# Fitting a Small Helical Binder to a DOMON Domain

The target is a DOMON domain-containing protein from leotiomyceta, a large group of fungi. DOMON domains are built mainly from β-strands.

Target sequence: MHWSVWPCLSAFLLRGVVAANERVIQDPDTKLSFFSTYQPYKLENNKGITFRFAVPDAASSTGFDTVVQMVIPNEVGWAGLGWGGGMAQNPLLVVFRNSNNQGVLASSRWANGHVTPNTYTGATYTVYKAGTKINSTHWQVTAKCTGCTSWTSSGKKTVINPKGNNRFGWAYSLKKPTNPNSATSAIPIHDLGQYFEIDVGKGVNKDFTTLVGKLQ

The binder is a 70-residue minibinder with three helices.

Starting binder sequence: MSIKEQIKIVKKIKKILQKILEKLEKEGKAPKSVIKALEKTIIALQMILNFLLTKANPGDHFGQYSKLLQ

Co-folded model of the target and the binder:
């Protein structure tokens, strides 16, 4: 047996860019614990989007703040998350890099039908420098959302289950938004849209408020 | 076999393979080709699961917005 001199191998595995497993990730950039899922759009390696969720331990049944992390191949122009699984009548997150690929925008949207989604003020995203980065293969965004986990549509309130399975929608496009420097930009048609299910409660953080309060 | 039963079976197989992959990675003795083949199999199962979830839950998912704009 030869001893390994690569602590970097452990850090690489923690970053899990190509990890196919649902698993808890300890993120060194944010110090948060995330529950991570990989959603492939093709069988080829690295043709998929990783979604990660960190939630507070005392998450309220009326709604809670959460931190979302997305790891996205560089070929993707925009990616999306539907908090209620649908295109219409739930909060939508759309993420994309700016025109010079030096920053990531997170856009809060809502569609009242099968139309271009408008800005949604019921949810607010804060993109953190911690855990937001671009390398030669992927870009990654880390954002807190306030207001994403509960919404009202047609008089009915929906709340994400902080301790159990939830169904989310996801989508991507290889094309960038019309104006990638604007969070309100028109976005082109997606190339794929599907569901996934995940128990976000596996990404629980006892020190959520303290840890998130330290993020830049 | 119902779509719901197919989903349960695919989830179970995926979890078994994930546990095997975790064990092989922790032990560090398996060839890289075996690790990569197992990862690809798990990815294929995830794509099947996503397809089955879409069939089991027909309705307004995020992607339907774009099809109406085609």

The site is a strand-rich face of the target with varied chemistry. Its greasy floor includes the target's G80, L81, L92, W170 and A171. Around this lie the target's Y38 and P40, the polar H114 and Y195, and charged residues such as R167, E197 and E22. In the starting design, binder F62 sits on the greasy floor, I43 and M47 lie near the target's P40, and K11 pairs with the target's E197.

Every structure and every effect on binding described here is the output of a prediction model, not a laboratory measurement.

Each step edits the current lead, meaning the best design so far.

## 1. A56E/Q64Y

The first step makes two edits, A56E at the end of helix 2 and Q64Y in helix 3. Together they are predicted to boost binding, and the pair becomes the current lead. A56 has no steady target contact, whereas E56 forms a salt bridge with the target's R167. Q64 already lies against the target's H114; Y64 stays there, and its backbone now hydrogen-bonds to that histidine. The new charge pairing probably helps, but the two edits are not tested apart.

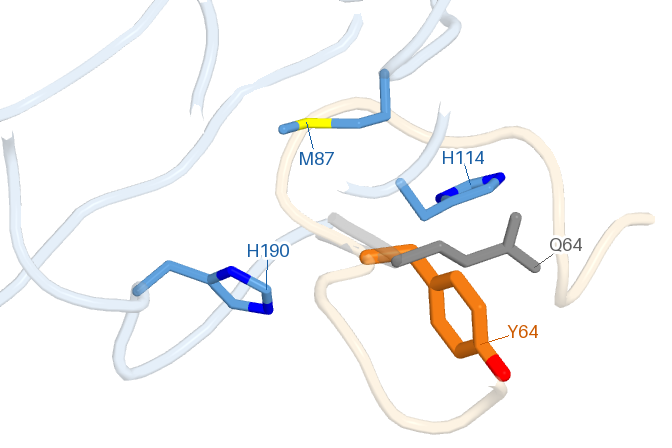
Close-up of Q64Y near the target's M87, H114 and H190, with the old side chain in gray, the new one in orange and target residues in blue. These views use one predicted model apiece and draw its polar contacts as dashes; the text counts only contacts that most of the models share.

## 2. I42V/F62V

This step trims two side chains, I42V in helix 2 and F62V in helix 3. The pair is predicted to diminish binding, so the current lead stays. F62 lies against the target's G80, L81, L92, W170 and A171, while V62 has no steady contact and the whole pose shifts. I42 touches the target's A20; V42 only grazes N21. Valine is probably too small to fill the space phenylalanine occupies, though the edits share the result.

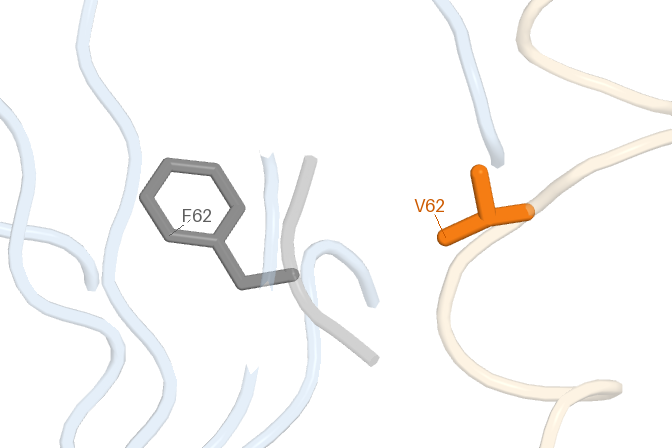
Close-up of F62V, with the old binder laid onto the new pose; no target residue is close enough to be drawn.

## 3. Q18K/Y64E

Here the edits are Q18K in helix 1 and Y64E in helix 3. Predicted binding falls sharply, and neither edit is kept. The Q18 side chain hydrogen-bonds to the backbone of the target's A20 and rests on N21. K18 keeps the N21 contact and gains a salt bridge with the target's E22. Y64, by contrast, loses its contact with the target's H114 when it becomes glutamate. One possible reason is that the small, charged side chain cannot replace the tyrosine's broad surface.

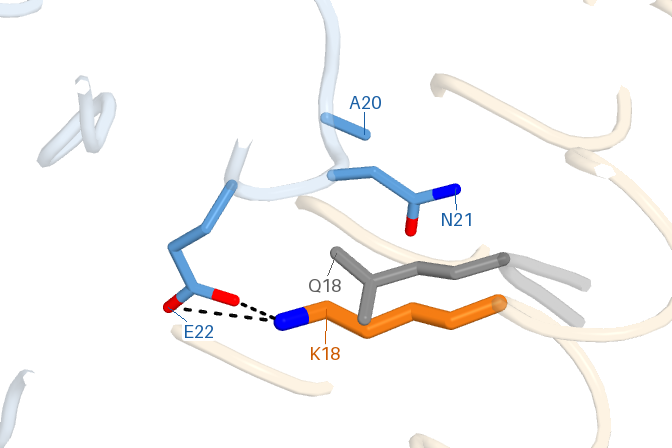
Close-up of Q18K beside the target's A20, N21 and E22.

## 4. A44M/Q46Y/G59Y/Y65F

Four edits arrive together: A44M and Q46Y in helix 2, G59Y in the loop before helix 3, and Y65F in helix 3. The set is predicted to diminish binding severely, and the current lead is unchanged. Before the edits, Q46 hydrogen-bonds to the target's Q39, the backbone of G59 to H114, and Y65 to T116. The model does not settle on a reliable placement for the variant, so its new contacts cannot be read and no single edit can be blamed.

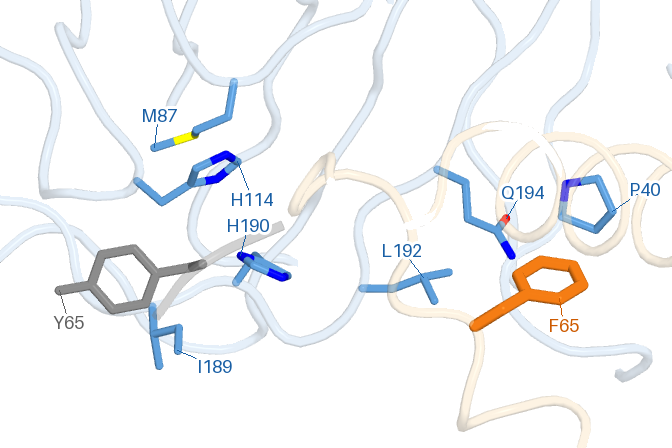
Close-up of Y65F, with the variant laid onto the earlier design's pose, near the target's P40, M87, H114, I189, H190, L192 and Q194.

## 5. M47I/Y65K

The edits are M47I in helix 2 and Y65K in helix 3. This pair, too, is predicted to diminish binding by a large margin, and it is dropped. I47 holds the same target neighbors as M47: P40, K42 and L43. Y65 changes more, giving up the target's M87, V115 and I189, along with a hydrogen bond to T116, and K65 rests on H114 instead. Those losses may contribute, but the contacts do not prove which edit is responsible.

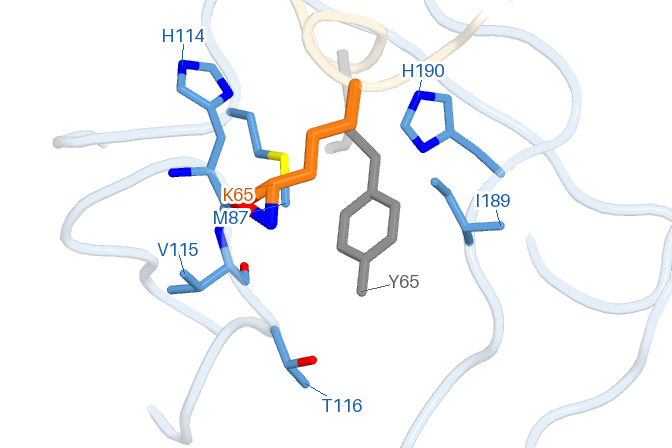
Close-up of Y65K near the target's M87, H114, V115, T116, I189 and H190.

## 6. E39I/E56L/N57F/F62L

This step combines E39I and E56L in helix 2, N57F in the loop, and F62L in helix 3. Predicted binding is diminished, and the current lead holds. L56 cannot keep E56's salt bridge with the target's R167. F57 still lies against the target's Y195 and adds contact with R167. L62 reaches the target's G169, W170 and A171 but loses G80, L81 and L92. The lost charge pairing and the smaller side chain at 62 are plausible causes, though four edits share the result.

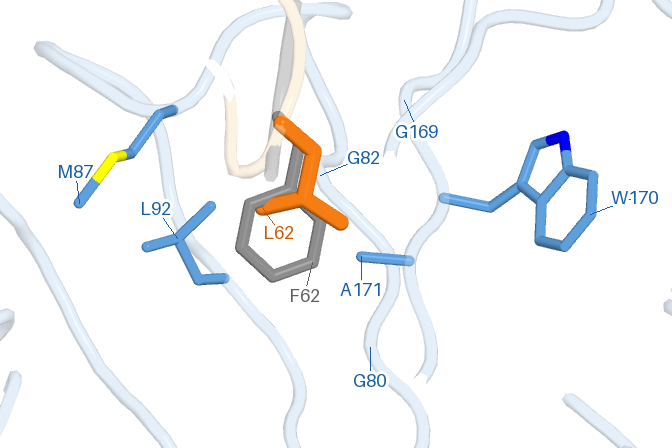
Close-up of F62L near the target's G80, G82, M87, L92, G169, W170 and A171.

## 7. I43L/Y64K

Now I43L in helix 2 is paired with Y64K in helix 3. The result is a steep predicted loss of binding, and the lead does not change. I43 touches the target's V17, Y38 and P40, while L43 keeps only Y38. Y64 leaves the target's H114 altogether once it is lysine. Both positions lose nonpolar or aromatic contact, which may explain the drop, but the step cannot divide the blame.

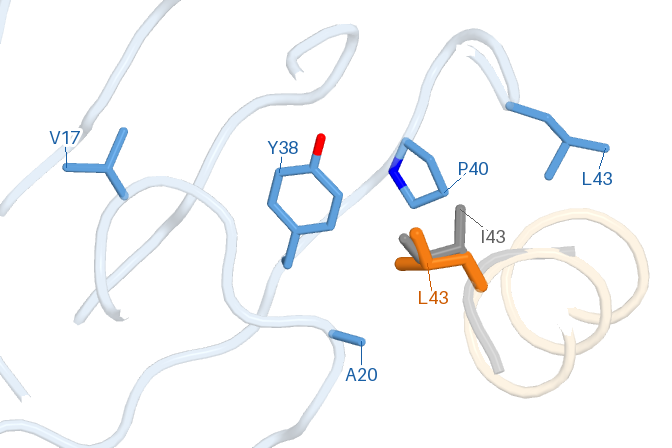
Close-up of I43L near the target's V17, A20, Y38, P40 and L43.

## 8. G63A

A single edit, G63A, falls near the start of helix 3. On its own it is predicted to diminish binding, so G63 remains. The backbone of G63 hydrogen-bonds to the target's H190; A63 rests against H190 without that bond. The added methyl group is small, but it may take up room that glycine leaves free.

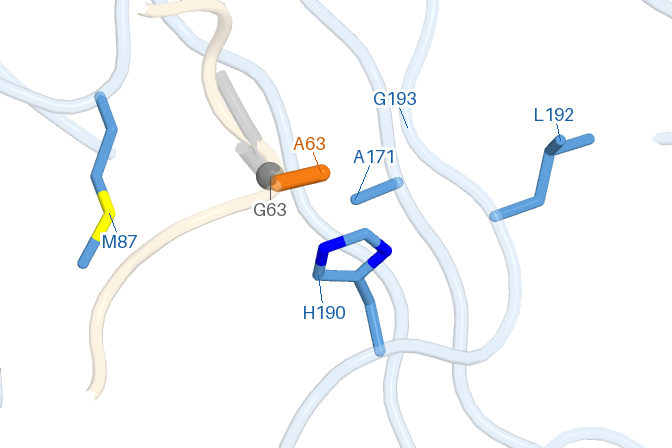
Close-up of G63A near the target's M87, A171, H190, L192 and G193.

## 9. I43T/A44V/Y64K/Y65Q

This step joins I43T and A44V in helix 2 with Y64K and Y65Q in helix 3. The combination is predicted to diminish binding and is set aside. T43 keeps the target's P40 but loses V17 and Y38. V44, like A44, only grazes the target's L43. K64 still lies against H114 without the backbone hydrogen bond, and Q65 keeps only I189 from Y65's neighbors. Threonine is more polar than isoleucine, so it may suit this greasy spot less well, but the effects are not separated.

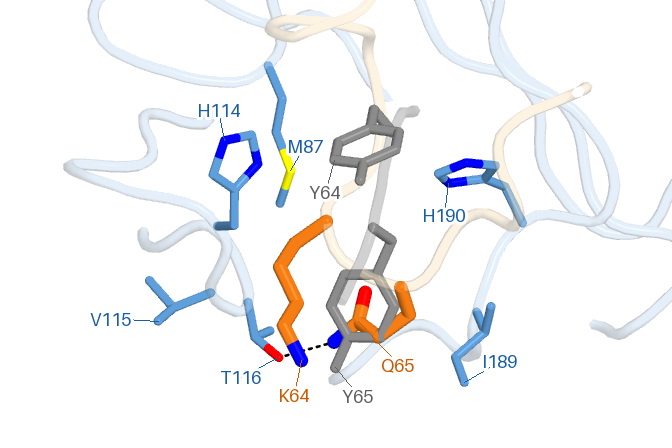
Close-up of Y65Q and Y64K near the target's M87, H114, V115, T116, I189 and H190.

## 10. K11Q/E25A/F51T/S66K

The four edits are K11Q and E25A in helix 1, F51T in helix 2, and S66K in helix 3. Predicted binding drops heavily, and the current lead carries on. K11 and E25 each hold a salt bridge, with the target's E197 and R15 respectively. Q11 only grazes E197, and A25 has no steady contact. Positions 51 and 66 make little contact even before the step. Losing two charge pairs is the likeliest reading, without showing which matters more.

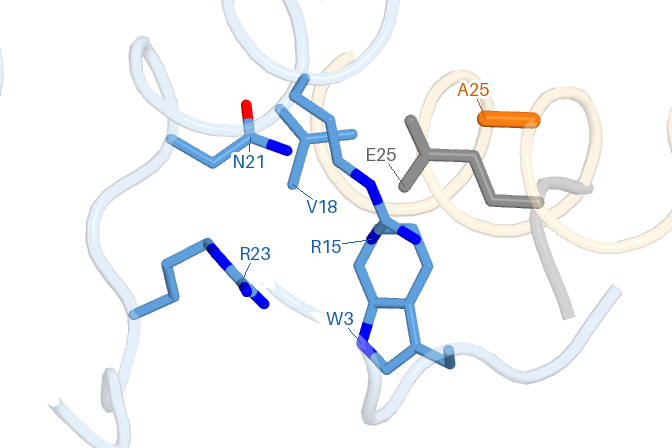
Close-up of E25A near the target's W3, R15, V18, N21 and R23.

## 11. N57D/D60N/G63A/Y65K

N57D and D60N change the loop, while G63A and Y65K change helix 3. Taken together, they leave predicted binding about the same, so the current lead is kept. D57 adds a salt bridge with the target's R167 while holding on to Y195. Elsewhere, A63 loses the backbone hydrogen bond to H190, and K65 barely reaches I189. Gains and losses may cancel, but a level result for four edits cannot show that each is harmless.

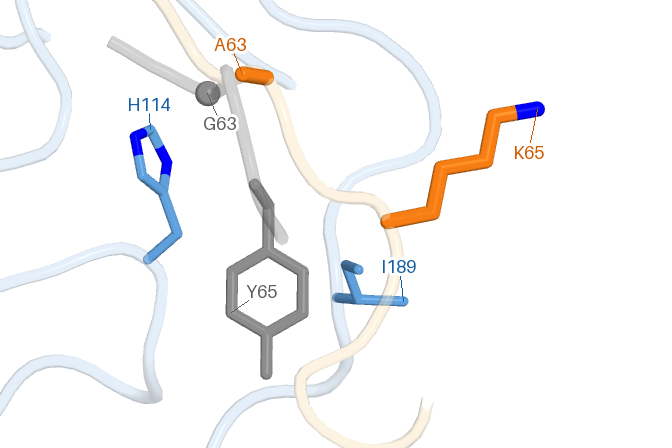
Close-up of Y65K and G63A, with the old binder laid onto the new pose, near the target's H114 and I189.

## 12. Q18K/T54A/H61E/G63P

The edits are Q18K in helix 1, T54A in helix 2, H61E in the loop, and G63P in helix 3. They are predicted to diminish binding drastically, and none is adopted. H61 has a dense set of contacts with the target's G193, Q194 and Y195, but E61 only grazes H114. P63 loses the backbone hydrogen bond to H190, and the pose shifts. Proline lacks the backbone hydrogen that glycine has, which may add to the damage.

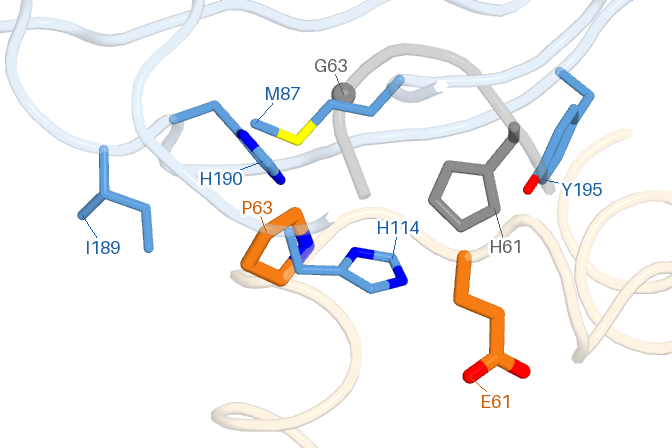
Close-up of H61E and G63P, with the old binder laid onto the new pose, near the target's M87, H114, I189, H190 and Y195.

## 13. E25D

One edit, E25D, shortens an acidic side chain in helix 1. Predicted binding is essentially unchanged, and E25 stays in the lead. E25 pairs with the target's R15, whereas D25 rests against V17 instead. The charge is the same but the reach is shorter, which may be why the salt bridge goes. The contacts do not explain why its loss costs so little here.

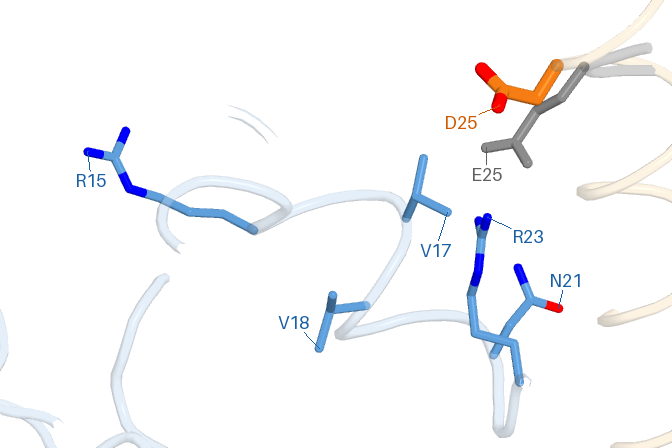
Close-up of E25D near the target's R15, V17, V18, N21 and R23.

## 14. K14Q/E39V/I43L/L53A

This step places K14Q in helix 1 alongside E39V, I43L and L53A in helix 2. The set is predicted to diminish binding greatly, and the lead survives intact. In that lead, I43 touches the target's V17, Y38 and P40, and L53 lies on Y195; K14 and E39 make only light contact. The variant has no dependable modelled placement, so the cause remains open.

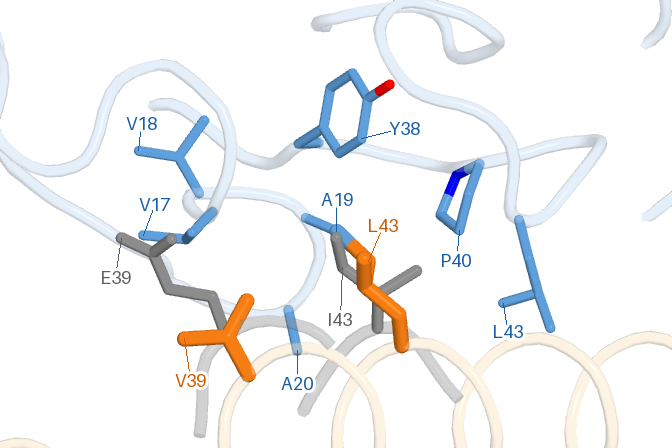
Close-up of I43L and E39V near the target's V17, V18, A19, A20, Y38, P40 and L43.

## 15. Q18E/D60N/F62W/Y65G

Four edits enter here: Q18E in helix 1, D60N in the loop, and F62W and Y65G in helix 3. Together they are predicted to boost binding, and all four join the current lead. W62 keeps most of F62's greasy neighbors and adds the target's W78 and V94. E18 stays on N21, and N60 keeps its backbone bond with M87. G65 gives up nearly all of Y65's contacts. The larger aromatic surface at 62 is a plausible source of the gain, but it is not isolated.

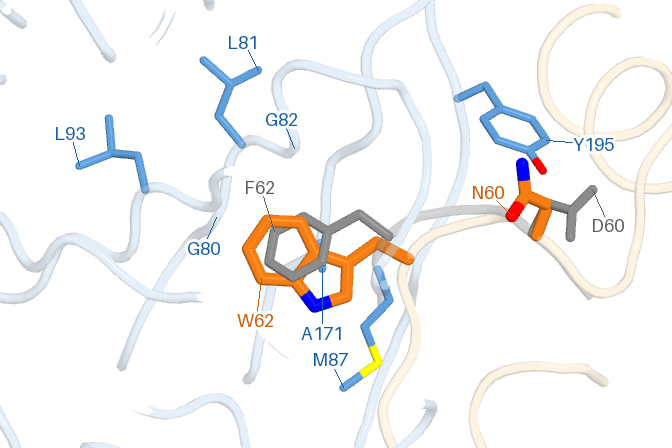
Close-up of F62W and D60N near the target's G80, L81, G82, M87, L93, A171 and Y195.

## 16. N57D

The edit is N57D, alone, in the loop before helix 3. It is predicted to boost binding and becomes part of the lead. N57 already lies against the target's Y195 and hydrogen-bonds to it through its backbone. D57 keeps both contacts and adds a hydrogen bond from its side chain. That extra polar contact is the likely reason, and here no other edit shares the credit.

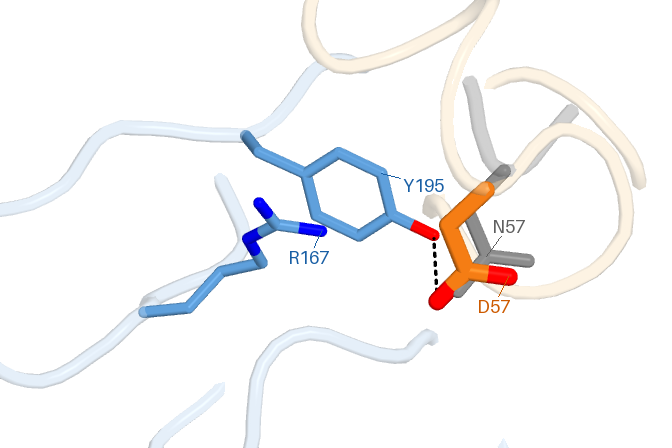
Close-up of N57D near the target's R167 and Y195.

## The overall best design

The design from step 16 is the overall best, and its predicted binding is far stronger than the starting design's.

Final binder sequence: MSIKEQIKIVKKIKKILEKILEKLEKEGKAPKSVIKALEKTIIALQMILNFLLTKEDPGNHWGYGSKLLQ

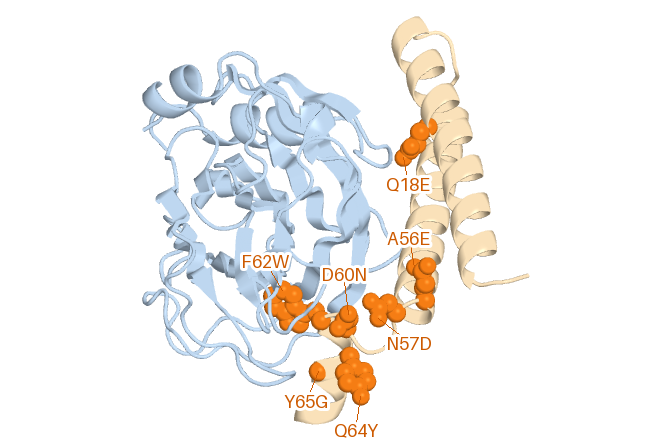
The whole final complex, with the target in pale blue, the binder in pale orange, and side chains that differ from the start as orange spheres.

## What this target wants from a binder

The predictions favor a large aromatic side chain at binder position 62, over the target's greasy floor. Valine and leucine there appear only in weaker designs, and tryptophan in a stronger one, always with other edits. Isoleucine at 43 suits the patch around the target's Y38 and P40; leucine and threonine accompany losses, though never alone.

Around that core, polar groups need partners. Aspartate at 57, facing the target's Y195, has the clearest support because it helps on its own. Glutamate at 56 can pair with the target's R167, and lysine at 11 with E197, but neither is tested alone. Tyrosine at 64, beside the target's H114, fares better than glutamate or lysine in the combinations tried.

Glycine at 63 is best left alone: alanine by itself weakens predicted binding, and proline appears in a much weaker set. H61 also looks worth keeping for its many contacts, on the evidence of one mixed step. Lysine at 18 appears only in much weaker sets, while glutamate is accepted in a stronger one.

Position 65 is a caution against counting contacts. Tyrosine touches much there, yet glycine sits in the best design, and lysine appears in both a much weaker set and a neutral one. Its own contribution remains unresolved.